Interviewer: A loop glutamate, close to an aspartate, marks this site on a bacterial MIP18 family-like domain-containing protein.

The target is: MFGFKKKQDSELLKEAIINALRGVYDPEIPVNIYDLGLIYDVSIDDNAHVLIQMTLTTPGCPVAQTFPGTVEQAVNQVEGVSDCTVELVWEPPWSQERMTEAARLELGIFY

The starting 80-residue minibinder is: SAEARRRARRNAAILEFRIAMSRFGSAALREHYAGRPDSDEDILRDILGDEFEGLLDLSPEEQREIIDRKVEEASRRLNQ

Predicted starting complex, target first:
């Protein structure tokens, strides 16, 4: 009983977080960061602390200093989230296979 | 409109550049641009030089051929 209800609530929260991430766009092209494949992991602990692991395609650019905060703000607006921390990761490097079909269709790119 | 078309070709070129970097970008090439304030567009303009503006008139498939070649060439030069 305990694990069933808690697991189901966590899945609903995770879906809401993913939807919030679809509202956050790449700073250079008009594709959201989730469909572009920049989000590597979304983790939620027992206290609704959210850890986002994500990458960028240009390490060391000025946007890398401020973009994690933009993502944290978007996720923090989701009802039920206690706080959000974004961790930038560089391994594995981003690659095109991480893009969703929706992103490819939006940009007119077919592989 | 012509303006919207060029914006779409610019967006496609940036994506093709990111793909080319993932496939052909050497560690030396990535290190060369690391820590710079440049956007991906700025880096692509630097690699392509005078060819960048003509790129925006090309299809994504034509862009890919040129961008792949230029990224691969740049990677090889920096590995010398």
């Amino acid at each position: 009983m305990f694990g069933f209800k808690k697991k189901q609530d966590s899945e609903l929260l995770k879906e809401a977080i993913i939807n919030a991430l679809r509202g956050v766009y790449d700073p250079e092209i008009p594709v959201n960061i989730y469909d572009l494949g920049l989000i590597y992991d979304v983790s939620i602990d027992d206290n609704a602390h959210v850890l986002i692991q994500m990458t960028l395609t240009t390490p060391g650019c000025p946007v890398a200093q401020t973009f994690p905060g933009t993502v944290e703000q978007a996720v923090n607006q989701v009802e039920g989230v206690s706080d959000c921390t974004v961790e930038l990761v560089w391994e594995p490097p981003w690659s095109q296979e991480r893009m969703t079909e929706a992103a490819r269709l939006e940009l007119g790119i077919f592989y | 409109s012509a303006e919207a078309r060029r914006r779409a070709r610019r967006n496609a070129a940036i994506l093709e550049f990111r793909i080319a970097m993932s496939r052909f970008g050497s560690a030396a090439l990535r290190e060369h641009y690391a820590g710079r304030p440049d956007s991906d567009e700025d880096i692509l303009r630097d690699i392509l030089g005078d060819e960048f503006e003509g790129l925006l008139d090309l299809s994504p498939e034509e862009q890919r051929e040129i961008i792949d070649r230029k990224v691969e060439e740049a990677s090889r030069r920096l590995n010398q």

How are substitutions judged?

Designer: Every outcome comes from comparing modelled interfaces, so structures and effects alike are computed rather than measured.

Interviewer: Binder D40, in helix 3, hydrogen-bonds to target T57 and T58 and, through its backbone, to that glutamate, E28. Does D40A weaken or strengthen the grip?

Designer: It weakens the predicted grip greatly. Alanine only grazes E28 and loses the threonine bonds, which probably outweighs any relief from separating two negative charges.

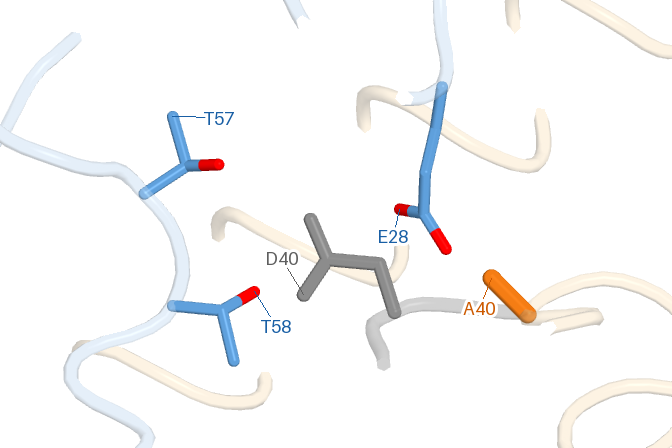
D40A with target E28, T57 and T58, showing the old side chain in gray, the new in orange and target residues in blue. Throughout, dashed lines are the polar contacts of just the one model drawn; the text follows the consensus of the predictions, so the two can differ.

Interviewer: Binder R64, in helix 5, rests against target Y111. What consequence does R64E have?

Designer: Predicted binding becomes weaker. Glutamate finds no lasting contact, the binder shifts, and its E16 loses a hydrogen bond to Y111. Arginine may help steady this edge.

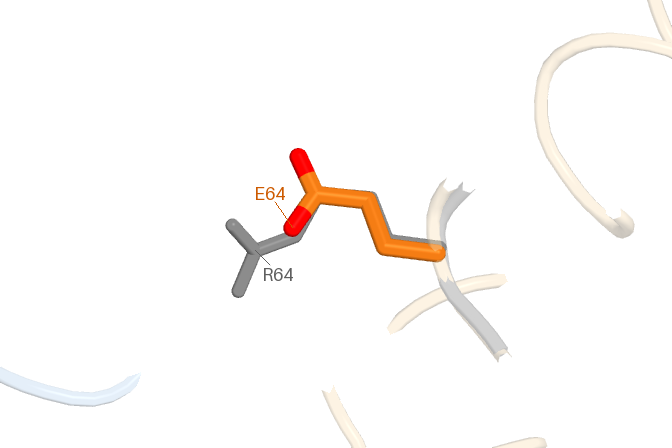
R64E, with no target residue near enough to draw.

Interviewer: Binder I19, in helix 1, touches target Q96 and Y111, while the backbone of binder E41, in helix 3, bonds to E28. How does I19A with E41M change affinity?

Designer: It is predicted to fall sharply. No reliable binding arrangement emerges, and neither substitution can be blamed individually.

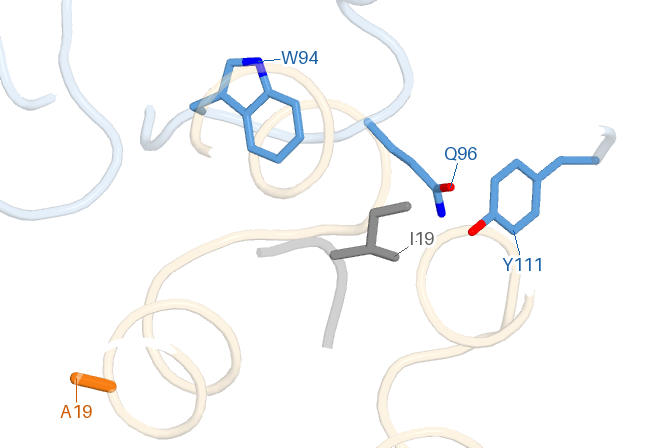
I19A with target W94, Q96 and Y111.

Interviewer: Binder L15, in helix 1, nestles against target M99, L107 and I109. What is expected of L15Y?

Designer: Binding is likely much impaired, with no dependable placement. Tyrosine may be too bulky for this hydrophobic patch.

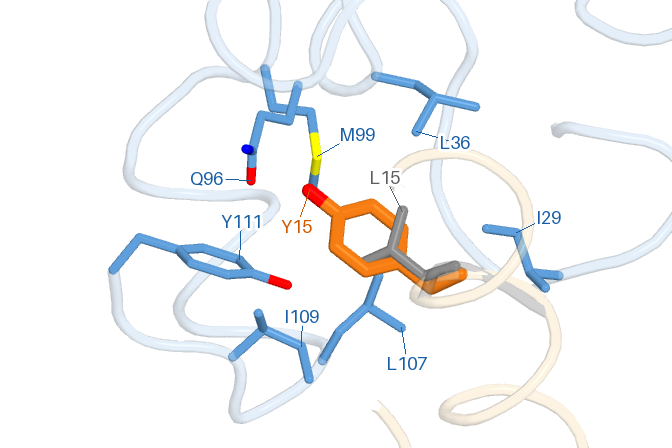
L15Y with target residues including M99, L107 and I109.

Interviewer: Binder S39, in a loop, just brushes target E28. Is the S39E variant a stronger or weaker binder?

Designer: A far weaker one in the prediction, with no settled orientation. Added bulk and negative charge beside E28 could both contribute.

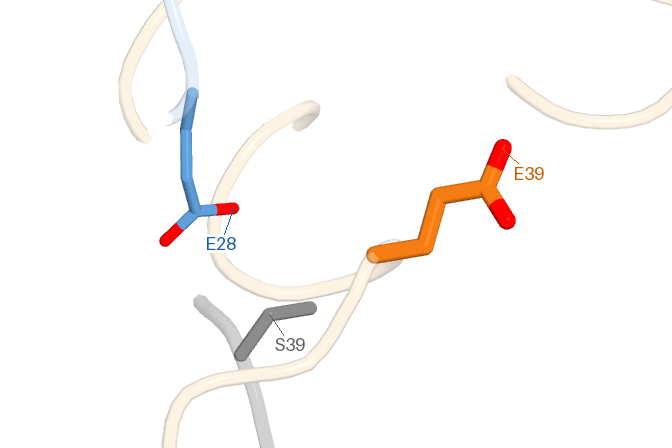
S39E with target E28.

Interviewer: Returning to binder D40 and its bonds to the target threonines, does D40I loosen or tighten the grip?

Designer: It loosens the modelled grip severely, leaving the placement uncertain. Isoleucine's side chain cannot accept hydrogen bonds, a plausible cause.

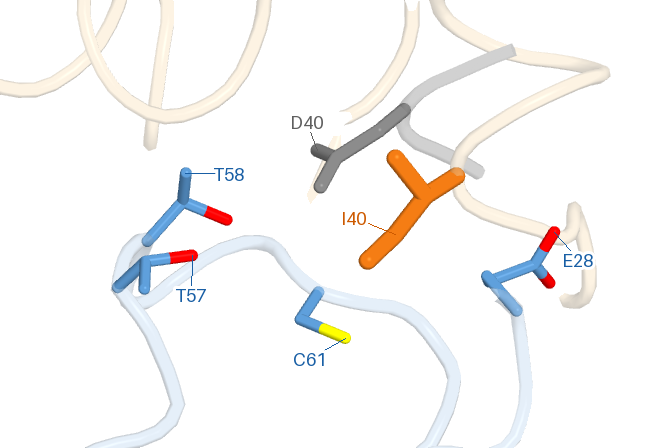
D40I with target E28, T57, T58 and C61.

Interviewer: Binder loop residue D38 grazes target C61. What does D38P do to binding?

Designer: Predicted binding becomes weaker. Proline lightly meets target C61 and P62, and binder S39 gains a hydrogen bond to E28. These contacts don't explain the decline.

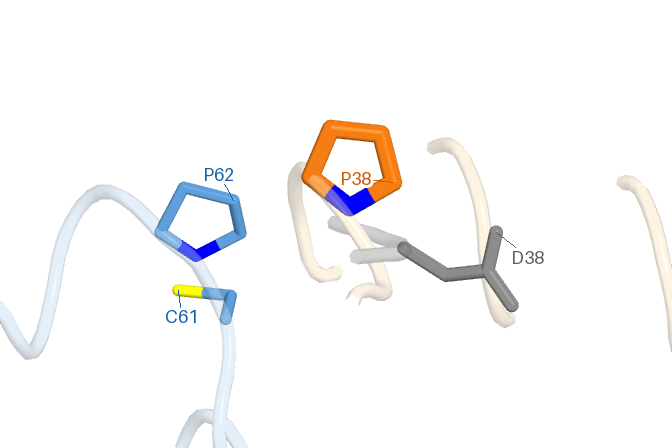
D38P with target C61 and P62.

Interviewer: Binder E41 bonds to target E28 through its backbone. How does E41R change affinity?

Designer: It lowers expected affinity greatly, and no convincing complex forms. Arginine might seem suited to an acidic neighbour, and the backbone contact alone doesn't explain the loss.

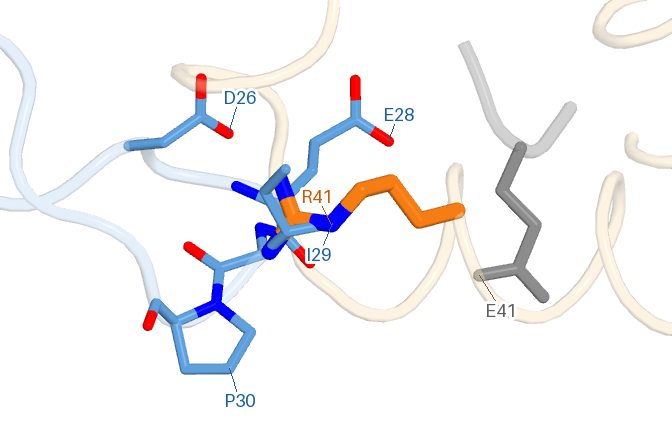
E41R with target D26, E28, I29 and P30.

Interviewer: Binder R18, in helix 1, forms salt bridges with target D26 and E28, bonds to T57 and touches W94. What is expected of R18P together with S39V, beside E28?

Designer: Binding is likely much impaired, with no trustworthy arrangement. Proline removes the positive charge and may distort the helix, but valine could also contribute.

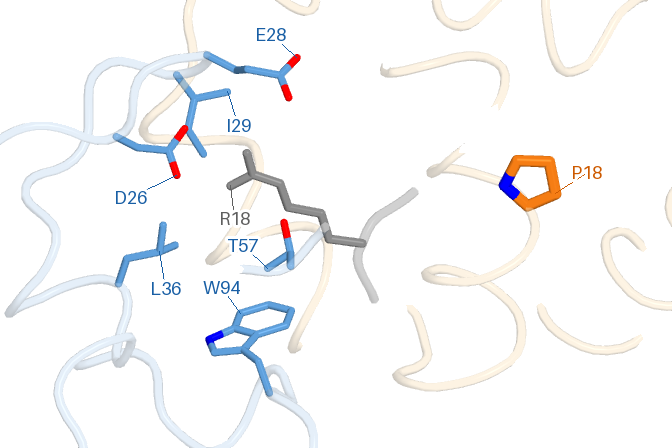
R18P with target residues including D26, E28, T57 and W94.

Interviewer: Does S39I alone, at that light contact with target E28, make a stronger or weaker binder?

Designer: A much weaker one, as modelled, with no clear placement. Isoleucine is uncharged, suggesting that size or loop shape matters here.

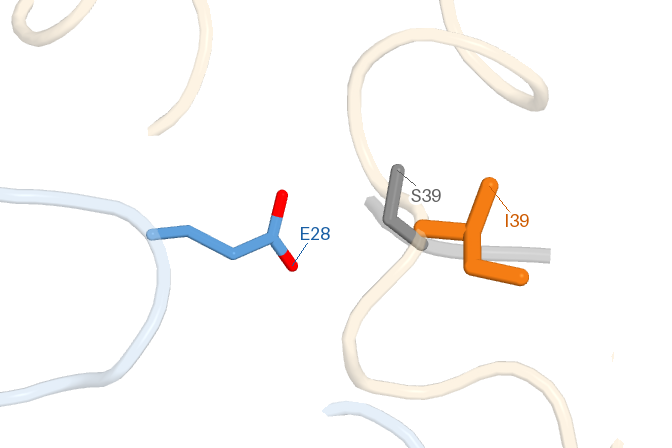
S39I with target E28.

Interviewer: Binder I19 lies against target Q96 and Y111. Does I19P weaken or strengthen the grip?

Designer: It strengthens the predicted grip, making this the best design so far. Proline meets target W94. Binder N11, A12 and L15 gain contacts with target L107, I109 and I29 respectively, though some others go, including R18's hydrogen bond to T57. Proline often disrupts helices, but here it may reseat helix 1 favorably.

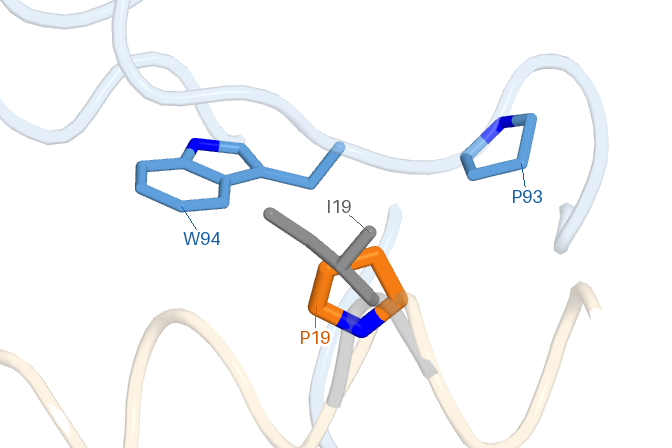
I19P with target P93 and W94.

Interviewer: With I19P carried forward, binder R10 in helix 1 bonds to target E28's backbone, and L15 touches target I29, L36 and W94. What follows from R10D with L15W?

Designer: Computed binding becomes far weaker, and the docking is uncertain. Aspartate may repel E28 and tryptophan may crowd the patch, but their effects aren't separated.

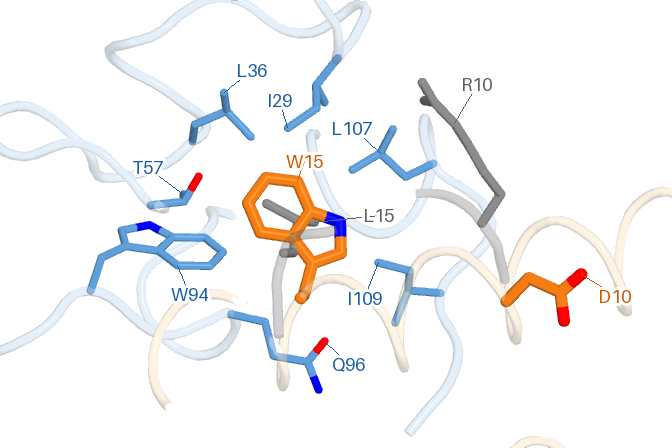
L15W and R10D with target residues including I29, L36 and W94.

Interviewer: Binder N11, in helix 1, contacts target I29 and L107. How does N11I change affinity?

Designer: It lowers predicted affinity. Isoleucine adds target P30, but binder R10 loses its bond to E28, L15 leaves L36, and D40 no longer rests on T57. The local gain may cost a better fit elsewhere.

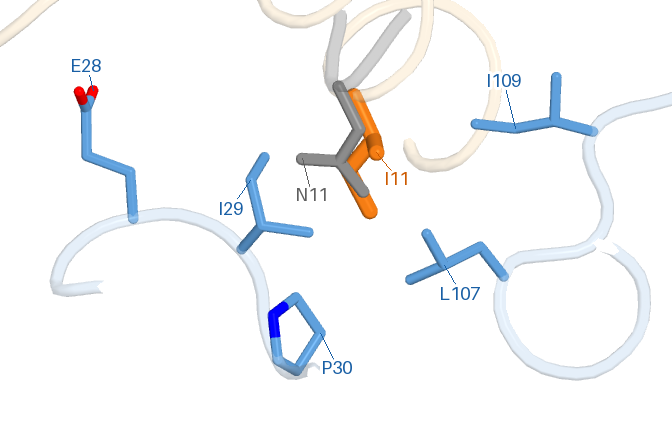
N11I with target residues including I29, P30 and L107.

Interviewer: Binder R18 still pairs with target D26 and E28 and touches T57. What is expected of R18P alone?

Designer: Binding is likely far poorer than in the best design so far, with no reliable placement. Lost salt bridges, helix distortion or both could be responsible.

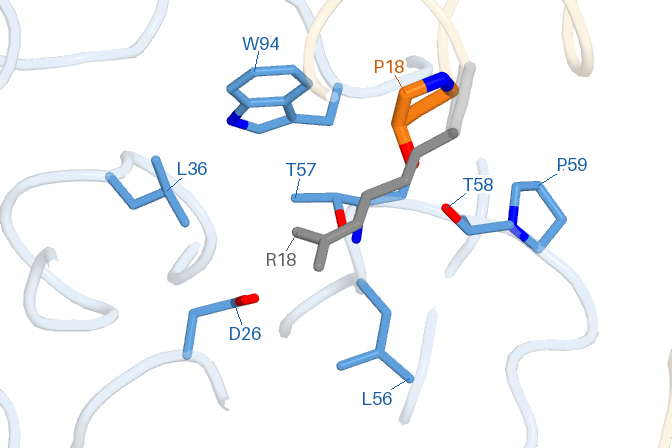
R18P with target residues including D26, T57 and W94.

Interviewer: Binder S22, in helix 1, touches target P93, and binder R30, in helix 2, touches target P59. Is the variant with S22V and R30Q stronger or weaker?

Designer: Stronger by prediction, so both join I19P in the best design so far. Valine reaches target P59, W90 and P93, glutamine keeps P59, and binder S39 loses a hydrogen bond to E28. Valine plausibly suits those nonpolar rings, but neither substitution is tested alone.

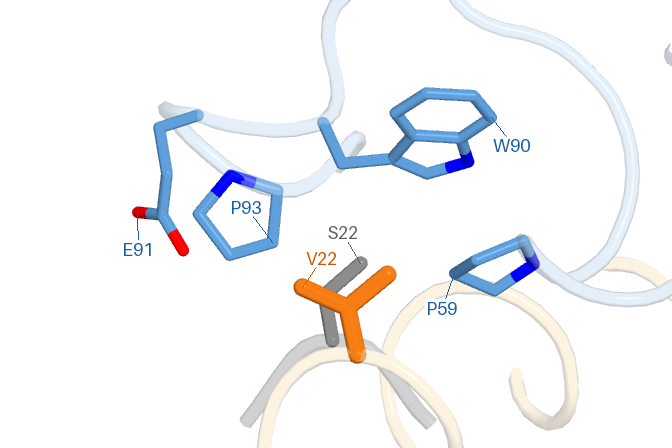
S22V with target P59, W90, E91 and P93.

Interviewer: Binder S39 now rests against target E28. Does S39E loosen or tighten the grip in this setting?

Designer: It again loosens the modelled grip greatly, leaving no definite arrangement. Crowding, perhaps with charge repulsion, remains a likely reason.

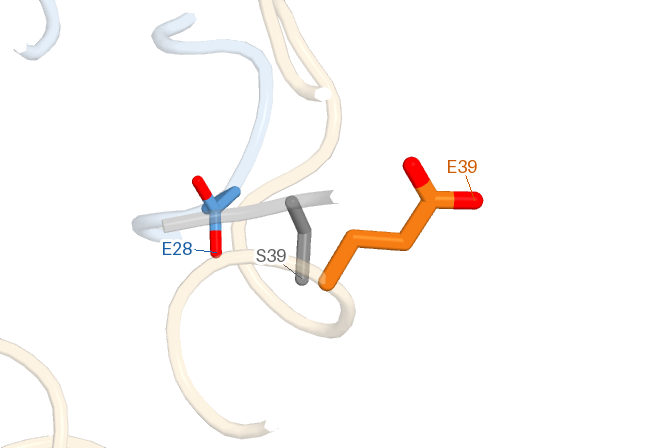
S39E with target E28.

Interviewer: Binder P19 touches target W94, while D40 touches T57 and bonds to T58 and E28. What consequence does P19L with D40E have?

Designer: Predicted binding becomes much weaker. Leucine keeps W94 and adds target Q96, while glutamate loses the threonines and sits near both target D26 and E28. The longer acid may be misplaced, though removing proline could also matter.

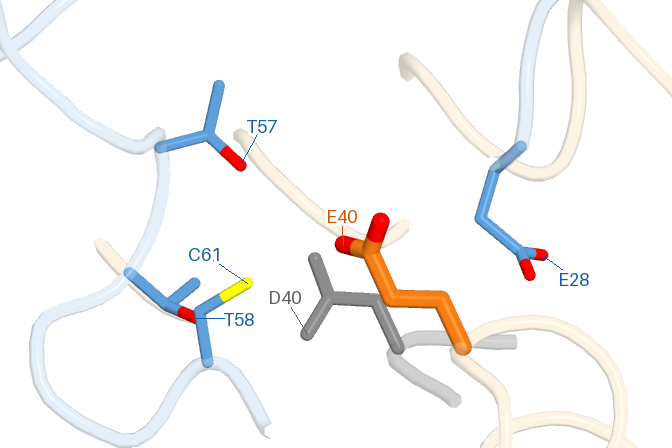
D40E with target E28, T57, T58 and C61.

Interviewer: Binder loop residue A34 skims target G60, and D40 holds the threonines. How does A34I with D40H change affinity?

Designer: Expected affinity drops steeply. Isoleucine has no stable partner, and histidine bonds to E28 but loses T57 and T58. That loss fits the other substitutions at position 40, although A34I may share the blame.

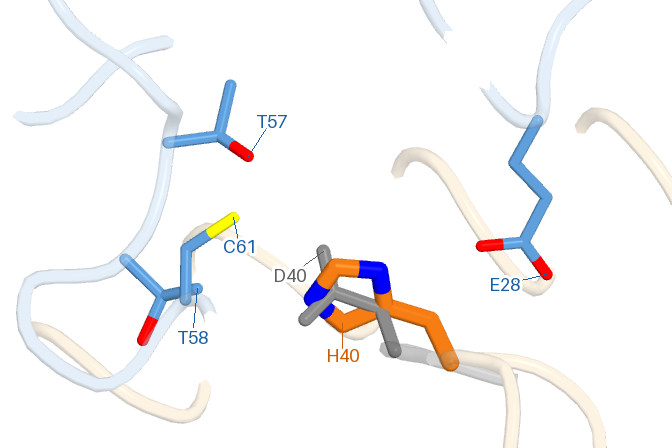
D40H with target E28, T57, T58 and C61.

Interviewer: Which design comes out best overall?

Designer: The one carrying I19P, S22V and R30Q, predicted to bind far better than the start.

Its sequence is: SAEARRRARRNAAILEFRPAMVRFGSAALQEHYAGRPDSDEDILRDILGDEFEGLLDLSPEEQREIIDRKVEEASRRLNQ

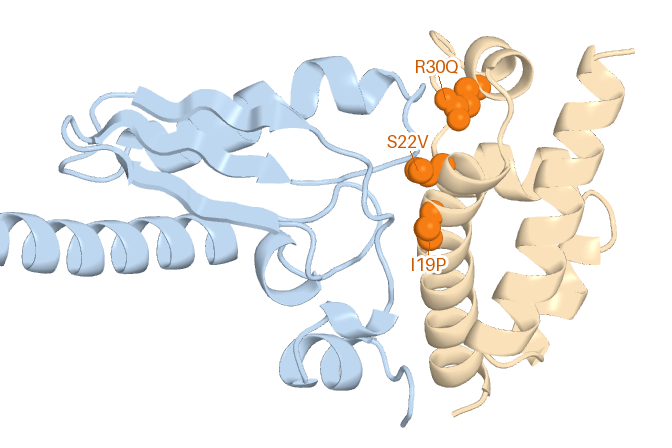
The final complex, with the target pale blue, the binder pale orange and the side chains from I19P, S22V and R30Q as orange spheres.

Interviewer: What does this target want from a binder?

Designer: The predictions favor a compact nonpolar face on helix 1: I14 and L15 against target I29, L15 also against L36 and W94, and P19 against W94. They favor V22 among target P59, W90 and P93, at least when paired with Q30, and prefer asparagine to isoleucine at binder position 11.

For the polar contacts, they favor arginine at 18 to pair with target D26, and a short aspartate at 40 to meet target T57 and T58. The backbones of binder D40 and E41 hold target E28, with a small serine at 39 alongside.

They disfavor aromatic bulk at 15, larger residues at 39, replacing D40, reversing the charge at 41 or 64, and proline at 18 or 38.